# Nanobody design against 2-deoxyribose-5-phosphate aldolase from Weissella hellenica

Target sequence: MDLNHFLEHTTLNRAASKQEVDQVVKEARDNHFYSVVVNSKWVSYVSKQLLLSPVKTICMITTDATNDKIIEVNEAIENGAEELSVLLNIDELKAGHYEIVYAEINALVATAHQAGTLLTVMIATDCLTDKEIVTASQIIADTNADCKKIKIIGNIQNTIEAETMIAIGAERVGANDSMAIIGKA

Starting nanobody, numbered sequentially along the chain: QVQLVESGGGPVEAGGSLRLSCAASGRTFSDYAMAWFRQAPGKEREFLSVLKGLFQPESIADSVKGRFTMSRDPAKITVYLQMNGLKPEDTAVYYCAAMDRRSRAPPDDPSGYDDWGQGTQVTVSS

All structures and effects on binding described here come from a prediction model, not from laboratory experiments.

## Round 1: lysine 52 to serine, phenylalanine 55 to valine, arginine 104 to serine

This variant is predicted to bind worse than the starting design, which remains the working design. In the binder's CDR2, Lys52 forms a salt bridge with target Glu82, and Phe55 rests against target Ile77 and Glu78. In CDR3, Arg104 hydrogen-bonds to target His5 and lies along Tyr34. The model cannot place the variant reliably, so its contacts are unknown. The shorter side chains probably fail to reach these partners, though no single mutation can be blamed.

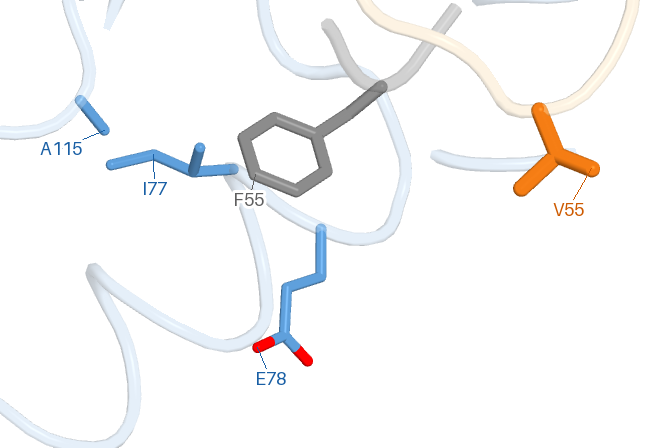
Phenylalanine 55 to valine, laid onto the earlier pose near target Ile77, Glu78 and Ala115, with the old side chain gray, the new one orange and target residues blue. These views use one predicted model apiece and draw its polar contacts as dashes; the text follows the consensus of the predictions, so the two can differ.

## Round 2: phenylalanine 55 to valine, serine 59 to arginine, serine 103 to arginine

The predicted effect is negative, and the working design is unchanged. Binder Ser59 in CDR2 touches target Leu51 and Leu52, while Ser103 in CDR3 makes a backbone hydrogen bond to target Lys56. Arginine could be awkward in both places, bringing charge to a hydrophobic patch and a positive group near a lysine. The Phe55 ring is also gone again. With no dependable pose, these explanations remain tentative.

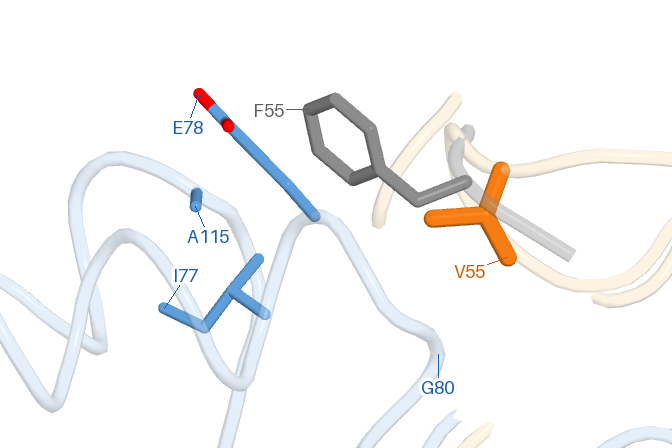
Phenylalanine 55 to valine, laid onto the earlier pose beside target Ile77, Glu78, Gly80 and Ala115.

## Round 3: arginine 104 to methionine, proline 106 to tryptophan

By the model, this CDR3 pair makes the nanobody more likely to bind, and it becomes the working design. Met104 gives up arginine's hydrogen bond to target His5 but still lies against His5 and Tyr34, and adds Pro54. Binder Pro106 touched only target Pro54, whereas Trp106 also covers His32 and Ser53. Elsewhere, binder Arg101 gains a hydrogen bond to the backbone of target Glu82, and Ser59 slips off target Leu51. Broader nonpolar contact with this ring-rich surface plausibly explains the gain, which belongs to the pair.

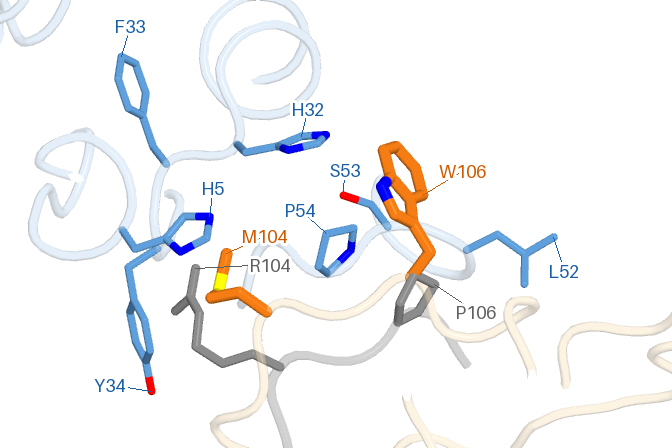
Arginine 104 to methionine and proline 106 to tryptophan, with target His5, His32, Tyr34, Ser53 and Pro54.

## Round 4: serine 30 to asparagine, glutamine 56 to histidine, arginine 102 to glutamate

Predicted binding is about the same, so these mutations are not kept. In CDR1, Asn30 touches target Gly116 just as serine did. In CDR2, His56 trades glutamine's hydrogen bond to the target Gly80 backbone for one to Glu82, and reaches Ser47 and Leu51. In CDR3, Arg102 lay against target Leu118 and bonded to the Asp146 backbone. Glu102 instead pairs with target Arg172, but sits near the like charges of Glu83 and Glu171. Gains and losses may cancel.

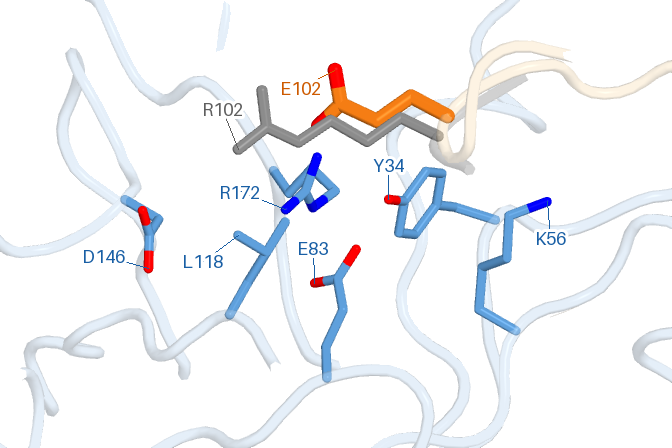
Arginine 102 to glutamate among target Glu83, Leu118, Asp146 and Arg172.

## Round 5: lysine 52 to leucine, phenylalanine 55 to methionine, arginine 102 to tyrosine

The variant is predicted to bind much worse and is set aside. Binder Lys52 had hydrogen-bonded to the backbone of target Leu50, Ser53 and Val55 while pairing with Glu82, and a leucine side chain can do neither. Met55 removes the ring beside target Ile77, and Tyr102 replaces the arginine at target Leu118 and Asp146. No reliable pose emerges, so the lost lysine is only a plausible cause.

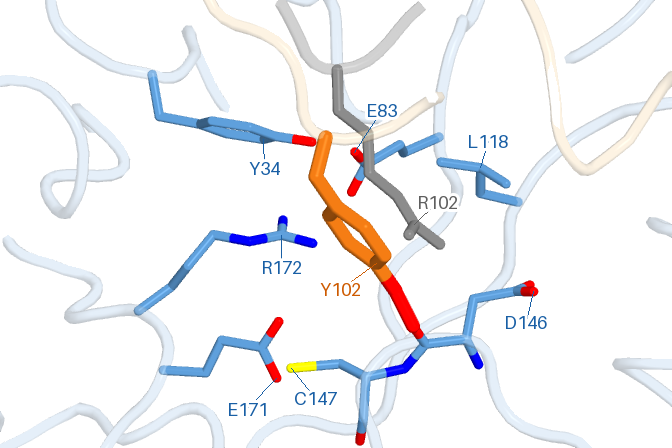
Arginine 102 to tyrosine near target Tyr34, Leu118, Asp146 and Arg172.

## Round 6: serine 30 to isoleucine, glutamine 56 to arginine, methionine 104 to asparagine

Here the predicted effect is positive, and all three mutations enter the working design. Binder Ile30 extends serine's contact with target Gly116 to His113. Arg56 keeps glutamine's hydrogen bond to the target Gly80 backbone and adds a salt bridge with Glu82. Asn104 hydrogen-bonds to target His5 but gives up Tyr34 and Pro54. Binder Arg27 in CDR1 also gains a salt bridge with target Asp146, while Arg101 loses a backbone bond to target Lys56. The added packing and charge pairs may outweigh those losses.

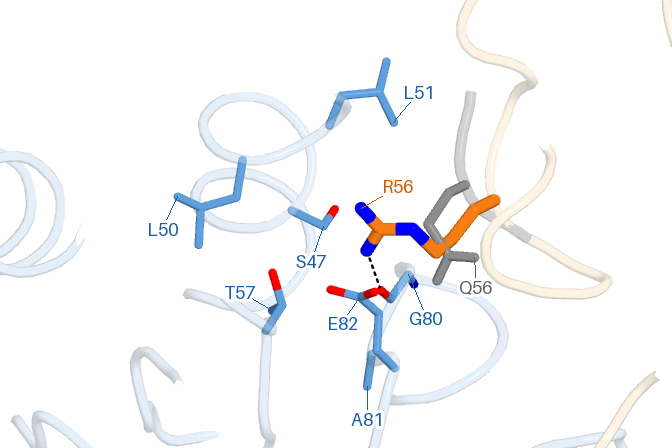
Glutamine 56 to arginine beside target Leu51, Gly80 and Glu82.

## Round 7: isoleucine 30 to leucine, arginine 56 to histidine, arginine 101 to glycine

The model makes this variant far less likely to bind, and it is dropped. Binder Leu30 keeps target Gly116 but misses His113, and the salt bridge from Arg27 to target Asp146 disappears. His56 touches target Ser47 and Leu51 but lacks arginine's polar bonds to Gly80 and Glu82. In CDR3, Arg101 had bonded to the backbone of target Glu82 and Gly116 and leaned on Leu118, whereas glycine only grazes target Lys56. The cost may be spread across all three loops.

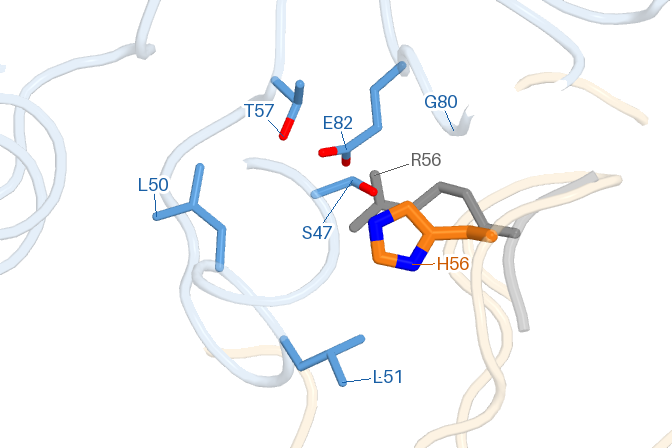
Arginine 56 to histidine with target Ser47, Leu51, Gly80 and Glu82.

## Round 8: phenylalanine 55 to tryptophan, serine 59 to threonine, alanine 105 to asparagine

This combination is predicted to bind worse, leaving the working design as it is. Binder Trp55 keeps target Ile77 and Ala115 and adds a hydrogen bond to the Ala115 backbone, but loses Glu78. Thr59 touches target Leu52 as serine did, and Asn105 in CDR3, like alanine, only brushes target Pro54. The larger ring may fit less well, but the contacts do not clearly explain the decline.

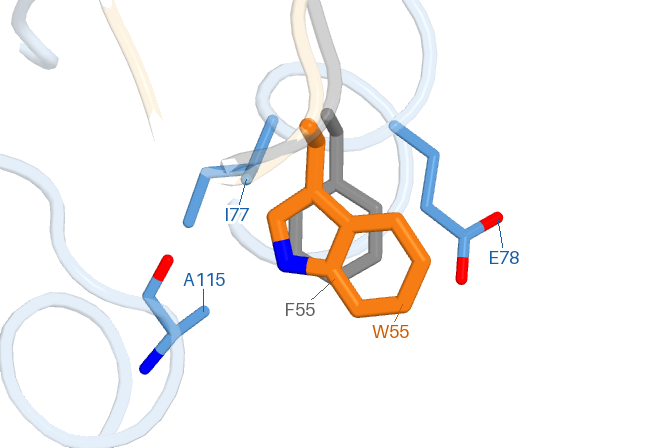
Phenylalanine 55 to tryptophan against target Ile77, Glu78 and Ala115.

## Round 9: isoleucine 30 to aspartate

On its own, this mutation has a strongly negative predicted effect and is not kept. Binder Asp30 touches target Gly116 but no longer His113. Binder Arg27 loses its salt bridge with target Asp146, and Arg56 loses its bond to the target Gly80 backbone. A short, charged side chain seems a poor substitute for isoleucine's hydrophobic contact, and the disturbance extends into CDR2.

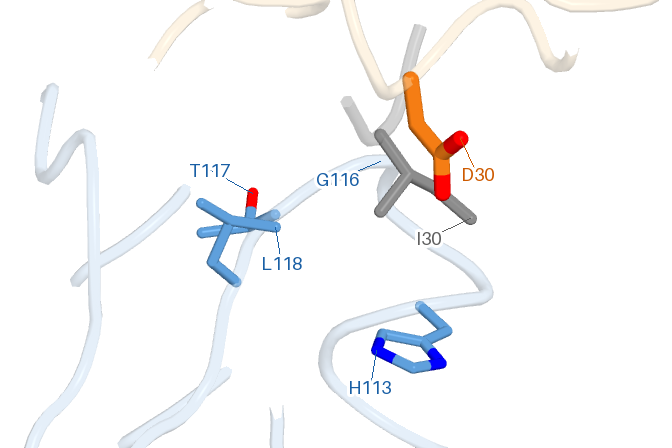
Isoleucine 30 to aspartate near target His113, Gly116, Thr117 and Leu118.

## Round 10: isoleucine 30 to serine, alanine 105 to glycine, tryptophan 106 to proline

The nanobody is predicted to bind much worse, so Ile30, Ala105 and Trp106 stay. Two of the mutations restore starting residues, removing the isoleucine beside target His113 and the tryptophan over target Pro54. Binder Ala105 makes little contact, but glycine could loosen CDR3. The model finds no trustworthy pose, and the three effects cannot be separated.

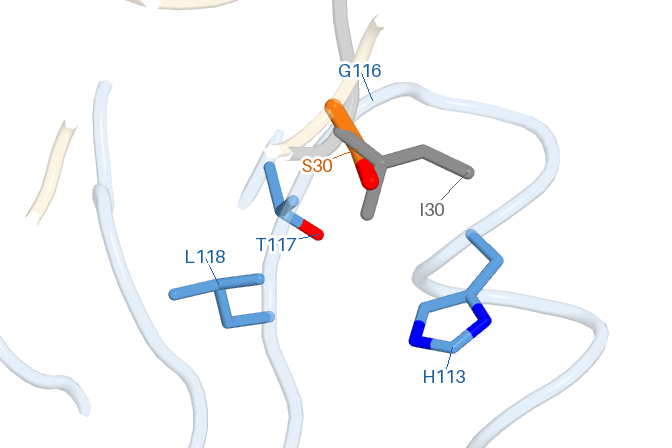
Isoleucine 30 to serine near target His113, Gly116, Thr117 and Leu118.

## Round 11: leucine 54 to phenylalanine, arginine 56 to leucine, asparagine 104 to tryptophan

This set is predicted to bind better and becomes the working design. Binder Asn104 reached only target His5, whereas Trp104 lies among His5, His32, Tyr34 and Pro54 and hydrogen-bonds to the Phe33 backbone. In CDR2, Phe54 meets target Ala115 where leucine met Gly116. Leu56 gives up arginine's salt bridge and hydrogen bond, settling against target Leu51 and Gly80.

Binder Lys52 gains contact with target Leu50 and Leu51, while Arg101 loses its bonds to the backbone of target Glu82 and Gly116. Filling the aromatic site at position 104 is an appealing explanation, though it is not tested alone. The salt bridge from position 56 appears dispensable in this setting.

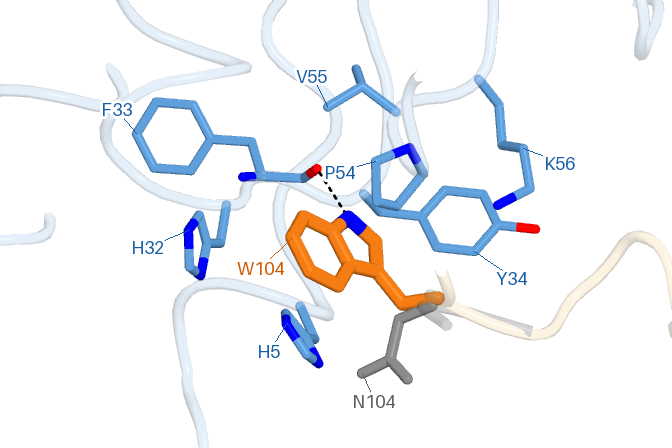
Asparagine 104 to tryptophan among target His5, His32, Phe33, Tyr34 and Pro54.

## Round 12: lysine 52 to asparagine, phenylalanine 54 to tyrosine, alanine 105 to serine

By the model, binding becomes far less likely, and the working design stands. Binder Asn52 makes a hydrogen bond to target Glu82, but lacks lysine's salt bridge and its bonds to the backbone of target Leu50, Leu51 and Ser53. Neighboring binder residues Leu56 and Pro57 also lose target Leu51. Tyr54 still touches target Ala115, and Ser105 stays marginal at target Pro54. The contacts thus point toward the lost lysine, whose length and charge may hold CDR2 in place.

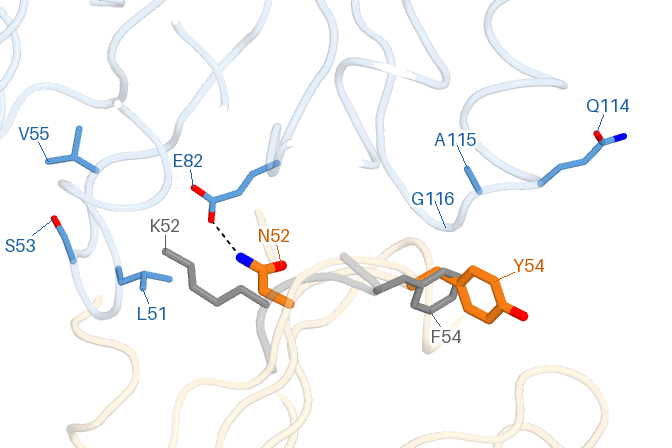
Lysine 52 to asparagine and phenylalanine 54 to tyrosine, with target Leu51, Ser53, Glu82 and Ala115.

## Round 13: serine 59 to valine

The predicted effect of this single mutation is positive, and it joins the working design. Binder Ser59 touched only target Leu52, while Val59 meets both Leu51 and Leu52. Binder Trp104 also picks up target Val55. A small, fully nonpolar side chain probably suits the two leucines better than a hydroxyl does. The earlier threonine and arginine, both introduced alongside other mutations, carried polar groups here.

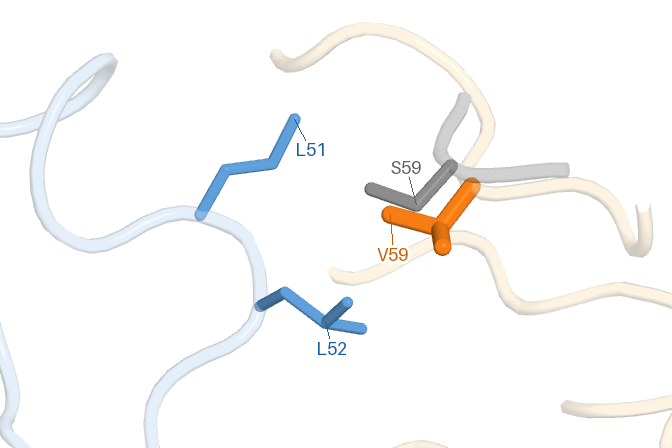
Serine 59 to valine against target Leu51 and Leu52.

## Round 14: lysine 52 to aspartate, arginine 102 to lysine, alanine 105 to valine

The variant is predicted to bind far worse and is not carried forward. Binder Asp52 puts a negative charge where lysine paired with target Glu82 and donated hydrogen bonds to the target backbone. Lys102 retains the charge of the arginine beside target Leu118, and Val105 replaces an alanine that hardly meets target Pro54. The charge reversal is the likeliest cause, although the model gives no reliable pose to check it against.

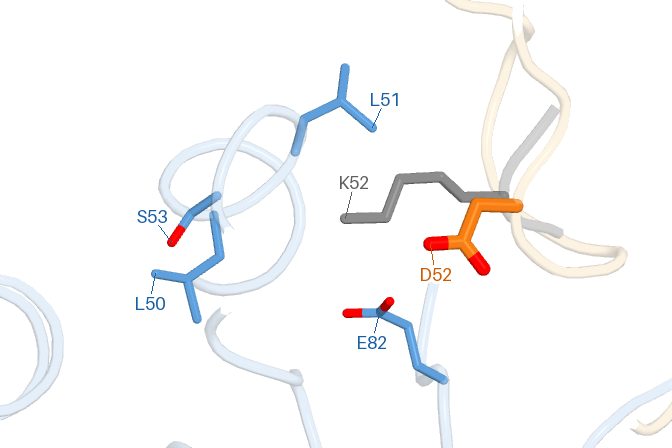
Lysine 52 to aspartate, laid onto the earlier pose near target Leu50, Leu51, Ser53 and Glu82.

## Round 15: isoleucine 30 to arginine

With this mutation the nanobody is less likely to bind, by the model, so Ile30 stays. Binder Arg30 keeps target His113 and Gly116, adds a hydrogen bond to His113, and reaches Thr117 and Leu118. However, binder Arg27 loses its salt bridge with target Asp146, as it did in the leucine and aspartate variants, and Lys52 loses its bond to the target Leu51 backbone. Isoleucine's compact shape may position CDR1 better, so wider contact at one residue need not help the whole interface.

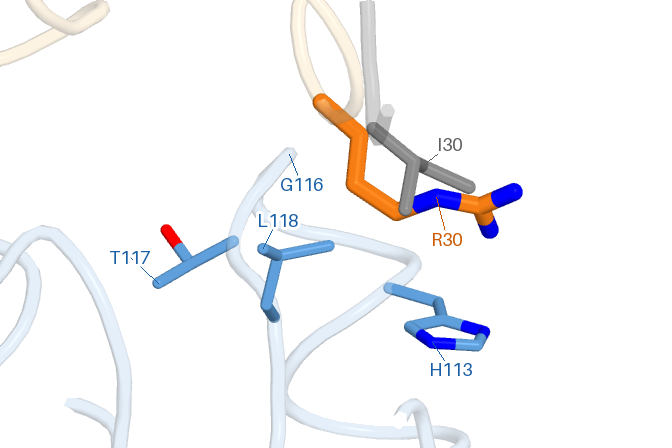
Isoleucine 30 to arginine with target His113, Gly116, Thr117 and Leu118.

## Round 16: aspartate 31 to glutamate, proline 57 to leucine, tryptophan 106 to tyrosine

The predicted effect is strongly negative, and the working design is retained. In CDR1, Asp31 sat near the like charge of target Asp146, while Glu31 has no lasting contact. In CDR2, Leu57 loses proline's contact with target Leu51, and nearby Lys52 loses its bond to the target Ser53 backbone. Binder Tyr106 keeps target Pro54 but not Ser53. Losing a rigid proline and shrinking the ring may together weaken the grip on this target loop, despite new hydrogen bonds from binder Arg101 and Arg102.

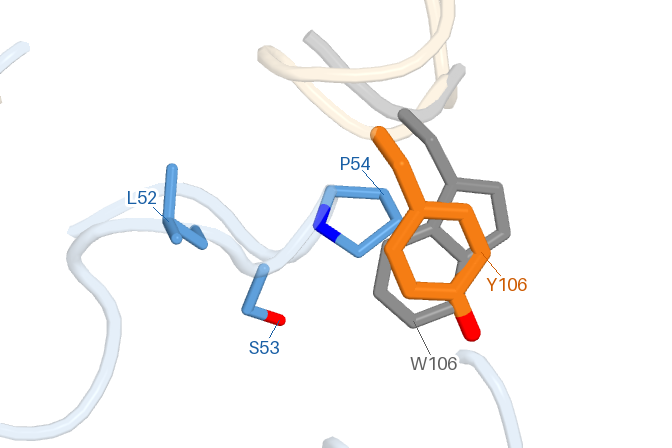
Tryptophan 106 to tyrosine beside target Leu52, Ser53 and Pro54.

## The final design

The best design is the one from round 13, which is predicted to bind far better than the start and has a confidently modelled interface. It differs from the start by Ile30, Phe54, Leu56, Val59, Trp104 and Trp106.

Final sequence: QVQLVESGGGPVEAGGSLRLSCAASGRTFIDYAMAWFRQAPGKEREFLSVLKGFFLPEVIADSVKGRFTMSRDPAKITVYLQMNGLKPEDTAVYYCAAMDRRSWAWPDDPSGYDDWGQGTQVTVSS

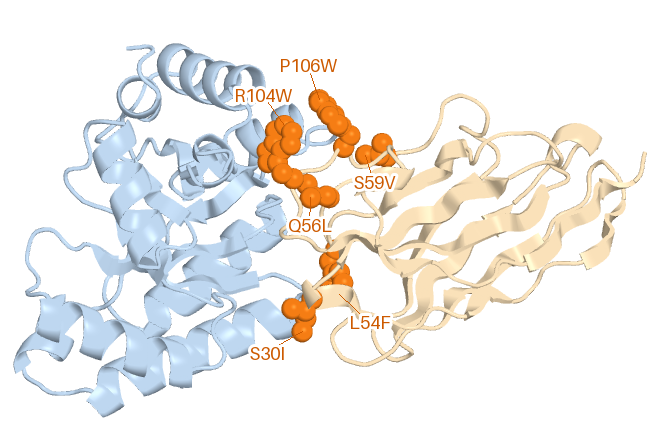
The final complex, with the target pale blue, the binder pale orange and side chains that differ from the start as orange spheres.

## What this target wants from a binder

The predictions favor nonpolar cover over the target loop from Leu51 to Val55. Binder Leu56, Pro57 and Val59 gather around target Leu51, while Val59, Pro107 and Asp108 meet Leu52. Valine at position 59 is the one gain shown in isolation. Large aromatics suit CDR3, with Trp104 among target His5, His32 and Tyr34, and Trp106 over Ser53 and Pro54, although both arrived with other mutations.

The model also favors a long, positive Lys52 that pairs with target Glu82 and bonds to the target backbone, and Phe55 against target Ile77 and Glu78. Every variant replacing either is predicted to bind worse, always with other mutations present. In CDR1, Ile30 is preferred at target His113 and Gly116, accompanied by the salt bridge from Arg27 to target Asp146. Binder Phe54 covers target Ala115 and Gly116, Arg101 and Arg102 lie against target Leu118, and the Ser103 backbone bonds to target Lys56.

The predictions argue against either charge at position 30, against removing or reversing the charge at 52, and, less firmly, against polar groups at 59 or smaller side chains at 106. They give little reason to vary position 105, which scarcely reaches the target, or to add a hydrogen bond at the expense of neighboring contacts.